# Reshaping a minibinder against a bacterial YCII-like protein

Target, a bacterial YCII-like protein: MNYMLLIYLDEQAPQMDEAGAKKCGGLAERLGASGHWIAGGILQPTPTATSLRVRQGRRLVTDGPFAETREQLAGYMLIEAKDLDEALEIASQHPVAEFGTVEVRPLREIPVVEVAGRS

Starting minibinder, 72 residues: SEKERRRKEDMEEAESLAQQAADVMARLTELNRLRRENPGDPDIEEAIQEAAGRLLKIILAEDALEEAMKAQ

In silico complex, binder last:
Amino acid sequence: MNYMLLIYLDEQAPQMDEAGAKKCGGLAERLGASGHWIAGGILQPTPTATSLRVRQGRRLVTDGPFAETREQLAGYMLIEAKDLDEALEIASQHPVAEFGTVEVRPLREIPVVEVAGRS
Amino acid sequence: SEKERRRKEDMEEAESLAQQAADVMARLTELNRLRRENPGDPDIEEAIQEAAGRLLKIILAEDALEEAMKAQ
């Protein structure tokens, strides 16, 4: 089963140091070796964000993230784990879990897609 | 009414996002199968990374839509 680990931290707080970055690299390497790793990325900070909506065919574009929050999305990891308990164990190893938040979001199973030929 | 029109637009967007998510998840399933058969292939790794980035964007759009609908 696939899980999206959403990595949130406060951009106004001190950023992760080199030791934290090394822990992130070590975690990604271990997950790759154990077959849990699918993908991951680090996002640029929220001042670089652009938000887009389309209403009645008109594009509405604004600078910045869609919402103001205490902690901001900074990265993600897409993993394959056998269950939520394993996904939480993996998430607990991420250094941000100690001063930010790692949200574990199970992905929807590929449902009976209404008229599966839409792809 | 304006309120009813906005609800219909939000429901249509939610359906579109769900369809996009299903398509990307199906693609990730196939790419994971290909990766198992072709370990270390850089083209497959790049495709997986791209698909995962797309999925993240869809999840964020769904969250934003949920927040907007909650404000109504």

The site consists of strands and neighbouring loops. The binder's helix 2 covers the target's hydrophobic Met4, Leu43, Leu73 and Tyr76 and forms salt bridges to target Arg105 and Arg108. Helix 1 meets target Ile38 and the target loop carrying Leu107 and Ile110.

Nothing here is measured in an assay: all structures and effects on binding are computed predictions. Each candidate is built on the best design so far and compared with it. Residues belong to the binder unless marked as the target's.

## Helix 2 across the strands

Problem: How does E13D+L60T compare with the starting design?

Solution: It underperforms in silico. Glu13 in helix 1 has no stable contact, while Leu60 in helix 2 rests on target Leu73. A small, polar threonine may cover that leucine poorly, but the candidate cannot be placed reliably on the target, and neither replacement is tested alone.

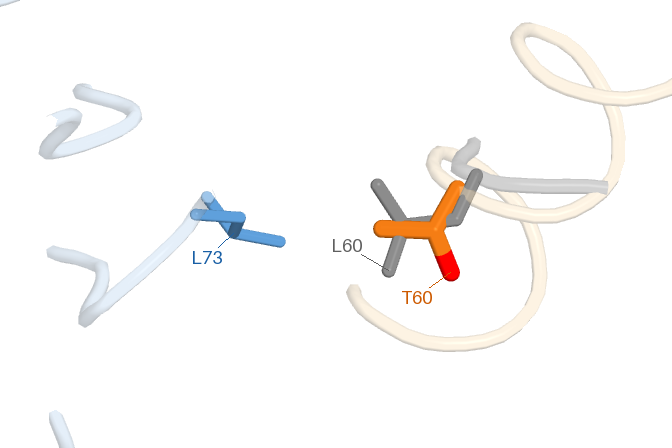
L60T beside target Leu73, with the old side chain gray, the new one orange and the target blue. Here and below, any dashes link polar atoms that lie close in one sampled model; the discussion ignores those that don't recur across predictions.

Problem: What does Q49K do?

Solution: The two designs perform about equally in silico. Gln49 hydrogen-bonds to the backbone of target Gly40, whereas lysine only grazes target Tyr76. That hydrogen bond therefore seems dispensable.

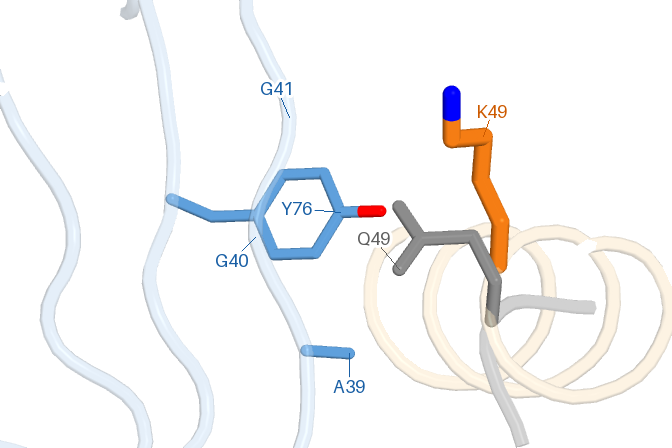
Q49K with target Ala39, Gly40, Gly41 and Tyr76.

Problem: What follows from adding a side chain with G53K?

Solution: Performance in silico is essentially unchanged. Glycine and lysine both just brush target Tyr76, so the long, charged chain appears to add no useful packing. The starting design stays.

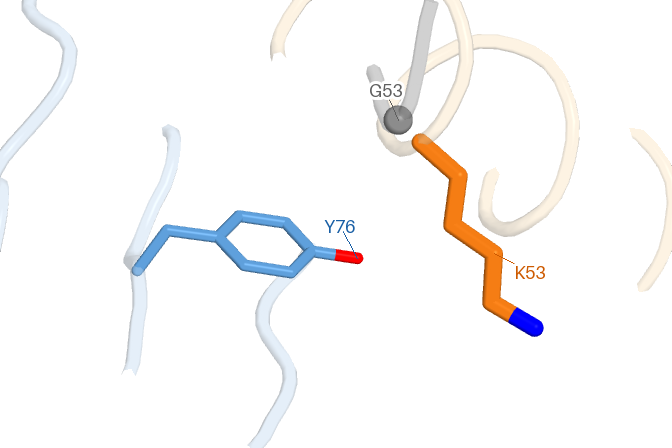
G53K beside target Tyr76.

## Around target Ile38 and Tyr76

Problem: How does T29K+N32Q, in helix 1, fare?

Solution: It outperforms the starting design in silico, and both replacements carry forward. Asn32 scarcely reaches target Ile38, while glutamine, one methylene longer, packs against it. Neither threonine nor lysine at 29 holds a contact at this stage. The extra reach is a plausible cause, though the pair is never separated.

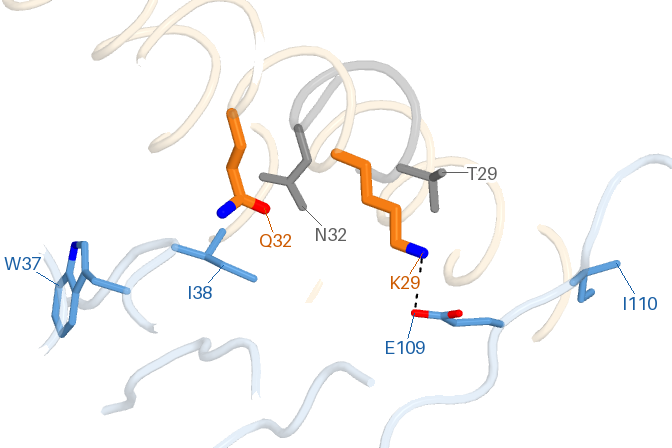
T29K+N32Q with target Trp37, Ile38, Glu109 and Ile110.

Problem: What happens with Q32W?

Solution: The candidate underperforms in silico by a wide margin. Gln32 lies against target Ile38, but tryptophan yields no trustworthy pose from which to read new contacts. Its rigid double ring may be too bulky here.

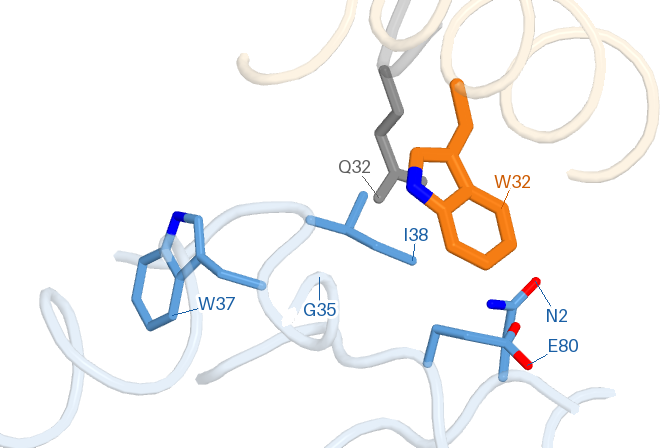
Q32W among target Asn2, Gly35, Trp37, Ile38 and Glu80.

Problem: Back on helix 2, what does G53Y do?

Solution: In silico it outperforms the best design so far, and Tyr53 is kept. Tyrosine packs against target Tyr76, which glycine hardly touches. Since lysine makes no difference here, the broad aromatic face probably matters more than length alone.

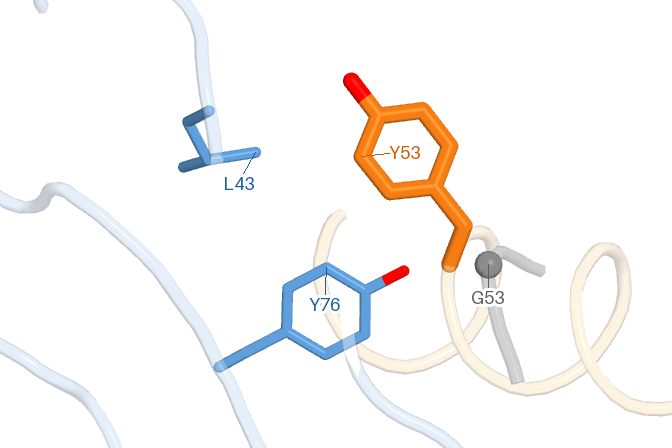
G53Y with target Leu43 and Tyr76.

Problem: How does A18L+L28A, in helix 1, compare?

Solution: It underperforms in silico. Position 18 only skims target Arg108 with either side chain. Shortening Leu28 removes light contacts with target Ile38 and Leu78, and Leu55 also comes away from target Met4 and Leu107. Leu28 may support nearby packing, but its effect is not isolated.

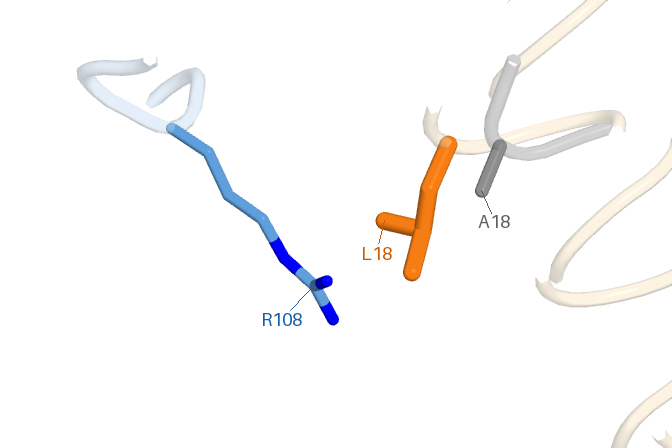
A18L beside target Arg108.

Problem: What is the effect of Q32Y+L65I?

Solution: This pair greatly underperforms in silico. Tyr32 still packs against target Ile38 and adds a hydrogen bond to target Asn2, while position 65 in helix 2 loses a faint contact with target Arg55. These contacts do not explain so large a drop, although the tryptophan result also suggests that rings suit position 32 poorly.

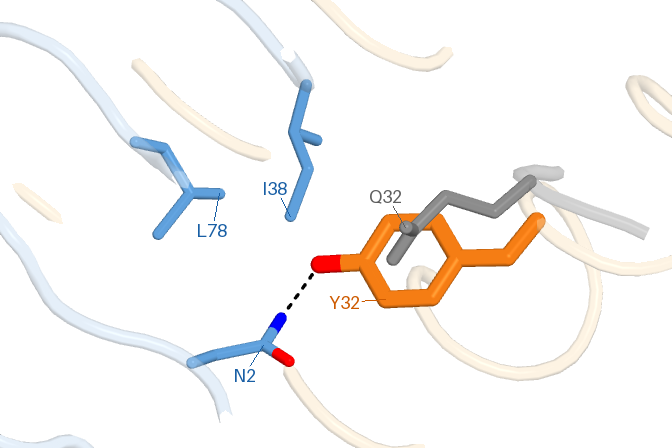
Q32Y with target Asn2, Ile38 and Leu78.

Problem: How do two conservative replacements, D10E+L56I, fare?

Solution: Together they underperform heavily in silico. Asp10 in helix 1 has a salt bridge to target Arg55 that glutamate fails to keep. Leu56 covers target Leu43 and Tyr76; isoleucine retains target Tyr76, now also met by Ala52, but trades target Leu43 for target Met4 and Leu6. Either the lost charge pair or the shifted packing could be responsible.

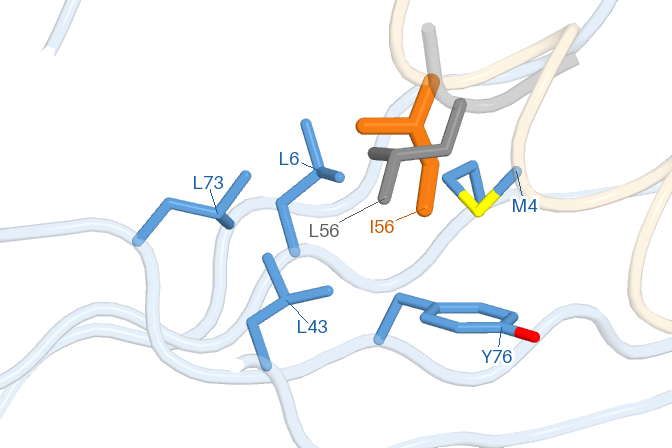
L56I among target Met4, Leu6, Leu43, Leu73 and Tyr76.

## Helix 1 and the target loop around Ile110

Problem: What does M25Q+A26L do?

Solution: It outperforms the best design so far in silico and takes its place. Met25 lies against target Leu107, Arg108 and Ile110. Glutamine keeps the packing on both hydrophobic residues and hydrogen-bonds to the backbone of target Arg108. Leu26 packs against target Ile110, which alanine hardly reaches. Pairing an amide with loop backbone and covering a nonpolar side chain could both help; their shares are unknown.

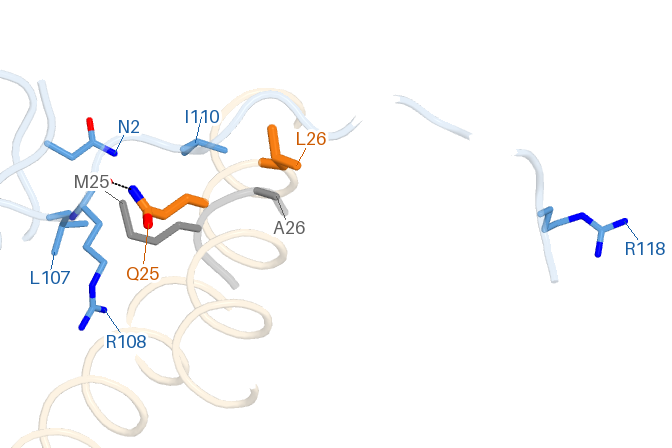
M25Q+A26L with target residues including Leu107, Arg108 and Ile110.

Problem: What comes of A21S, a turn earlier in the helix?

Solution: The result is roughly a tie in silico, and Ala21 stays. Neither side chain holds a target contact. Elsewhere Leu28, Gln49 and Ala52 gain contacts while Leu55 leaves target Met4 and Leu107, so such rearrangements need not signal a penalty.

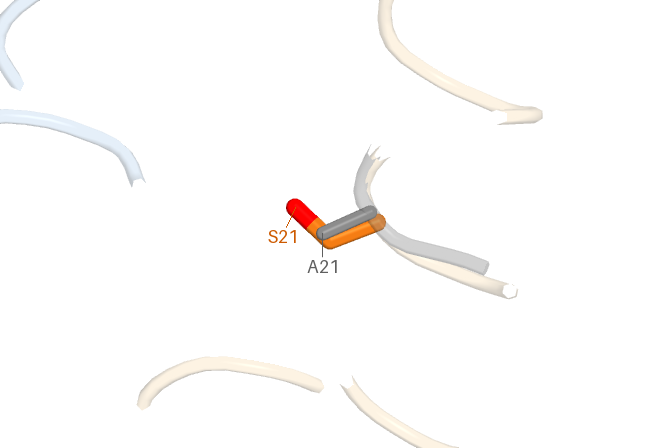
A21S, with no target residue near enough to draw.

## The hydrophobic strands and their flanking arginines

Problem: How does Q32I+L56I perform?

Solution: It underperforms sharply in silico. Ile32 meets target Ile38, as glutamine does. Ile56 keeps leucine's contact with target Tyr76 and adds target Met4, and Leu28, Gln49 and Ala52 also gain contacts. None of this explains the loss. Isoleucine branches close to the backbone, which may fit these helical positions poorly, but both candidates with L56I carry a second replacement.

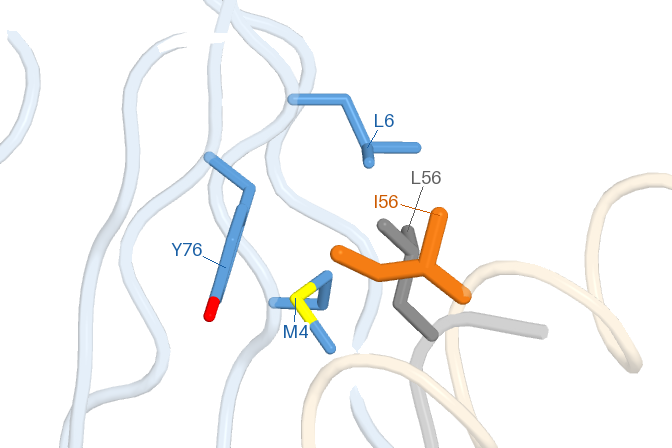
L56I with target Met4, Leu6 and Tyr76.

Problem: What is the outcome of R6L+E62Y?

Solution: In silico, the candidate underperforms. Position 6 in helix 1 grazes target Gln56 before and after. Glu62 in helix 2 forms a salt bridge with target Arg108, while neutral tyrosine finds no lasting partner. Losing that charge pair is the likelier cause.

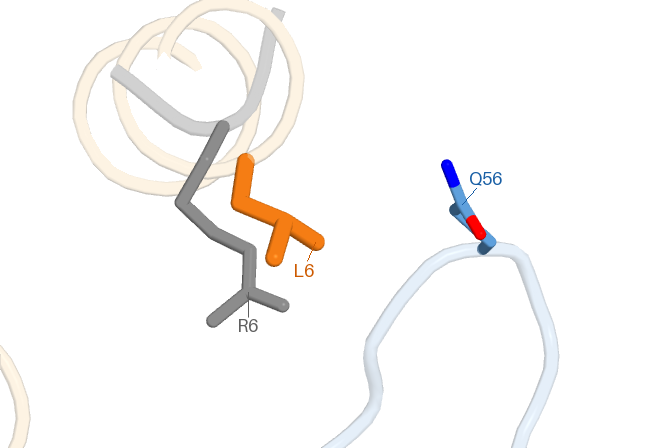
R6L near target Gln56, with the old binder overlaid on the new pose.

Problem: What about Y53L+E62W?

Solution: It also underperforms in silico. Leucine, like tyrosine, packs against target Tyr76, but tryptophan gives up the bridge to target Arg108 without a steady contact in return. Gln25 and Leu55 lose packing, while Ala52 and Ile59 gain some. The missing acid is common to both candidates altered at 62, though removing the ring at 53 may contribute.

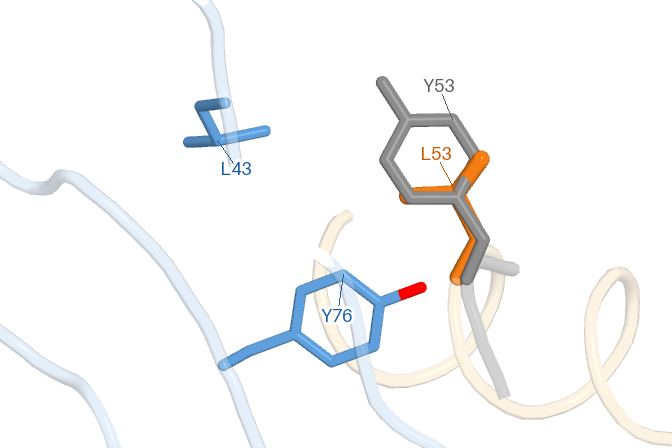
Y53L with target Leu43 and Tyr76.

Problem: What happens when I59E introduces an acid into helix 2?

Solution: The design underperforms severely in silico. Ile59 sits against target Met4; glutamate instead forms a salt bridge with target Arg105, and Leu55 loses its packing. The new bridge probably cannot repay the cost of drawing a charge out of water beside a hydrophobic surface.

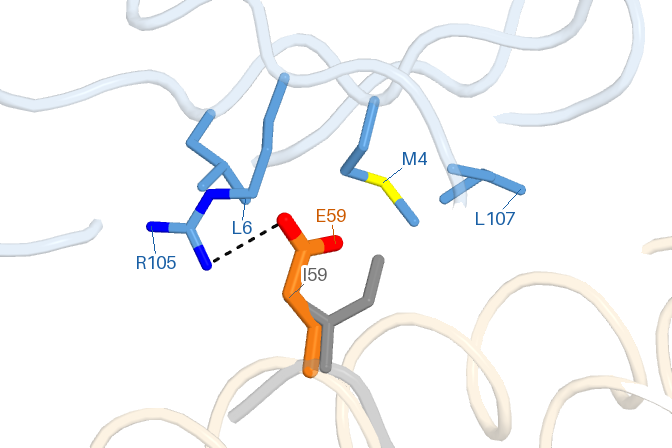
I59E among target Met4, Leu6, Arg105 and Leu107.

Problem: How does L26I+L60F fare?

Solution: It underperforms the best design so far in silico. Position 26 still meets target Ile110, and position 60 still meets target Leu73. Leu55 loses its packing, but it also does so with the neutral A21S, so the contacts offer no clear explanation. Side-chain shape may matter at either site.

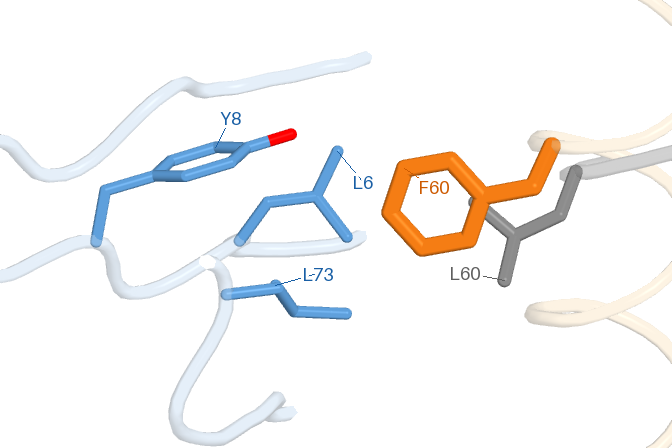
L60F with target Leu6, Tyr8 and Leu73.

Problem: What does I48L+I59D do?

Solution: By a large margin, it underperforms in silico. Ile48 packs against target Ile38, whereas leucine only brushes that residue and target Ala39. Asp59 abandons target Met4 for a salt bridge with target Arg105. The resemblance to I59E implicates the acid, although looser packing at 48 may add to the loss.

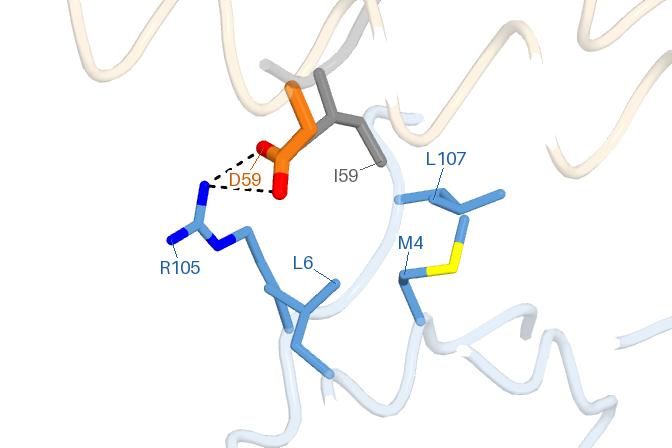
I59D among target Met4, Leu6, Arg105 and Leu107.

Problem: How does the small, uncharged replacement I59S compare?

Solution: It underperforms in silico, though less drastically than the acidic candidates. Serine loses isoleucine's packing on target Met4 and only skims target Arg105, while Leu55 again disengages. All three variants fit the inference that removing hydrophobic bulk here is costly, and adding negative charge costlier still.

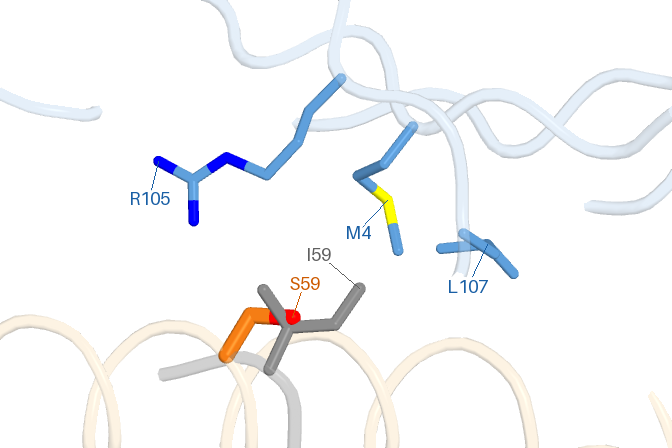
I59S with target Met4, Arg105 and Leu107.

## The whole interface

The overall best design carries M25Q+A26L+T29K+N32Q+G53Y. It far outperforms the starting design in silico, and its interface is predicted with confidence.

Final sequence: SEKERRRKEDMEEAESLAQQAADVQLRLKELQRLRRENPGDPDIEEAIQEAAYRLLKIILAEDALEEAMKAQ

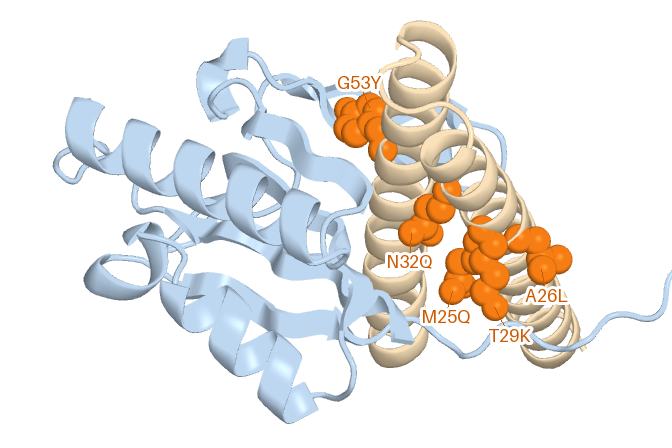
The final complex, with the target pale blue, the binder pale orange and side chains that differ from the start as orange spheres.

The predictions favor a hydrophobic face on helix 2: Ile48 against target Ile38, Tyr53 and Leu56 against target Tyr76, Leu55 and Ile59 against target Met4, and Leu60 against target Leu73. Single replacements give the clearest support to an aromatic ring at 53 and a nonpolar side chain at 59. Beside this face, the acids Glu62 and Asp63 pair with target Arg108 and Arg105, respectively.

On helix 1, the favored design mixes packing with backbone hydrogen bonds. Gln25 bonds to the backbone of target Arg108, and Arg35 to that of target Trp37 and Ile38. Leu26 and, in the final model, Lys29 cover target Ile110, while a slender, flexible Gln32 reaches target Ile38.

The predictions argue against acids or serine at 59 and tryptophan at 32. With less certainty, because the replacements come in pairs, they also disfavor tyrosine or isoleucine at 32, isoleucine at 56, threonine or phenylalanine at 60, and aromatics in place of Glu62.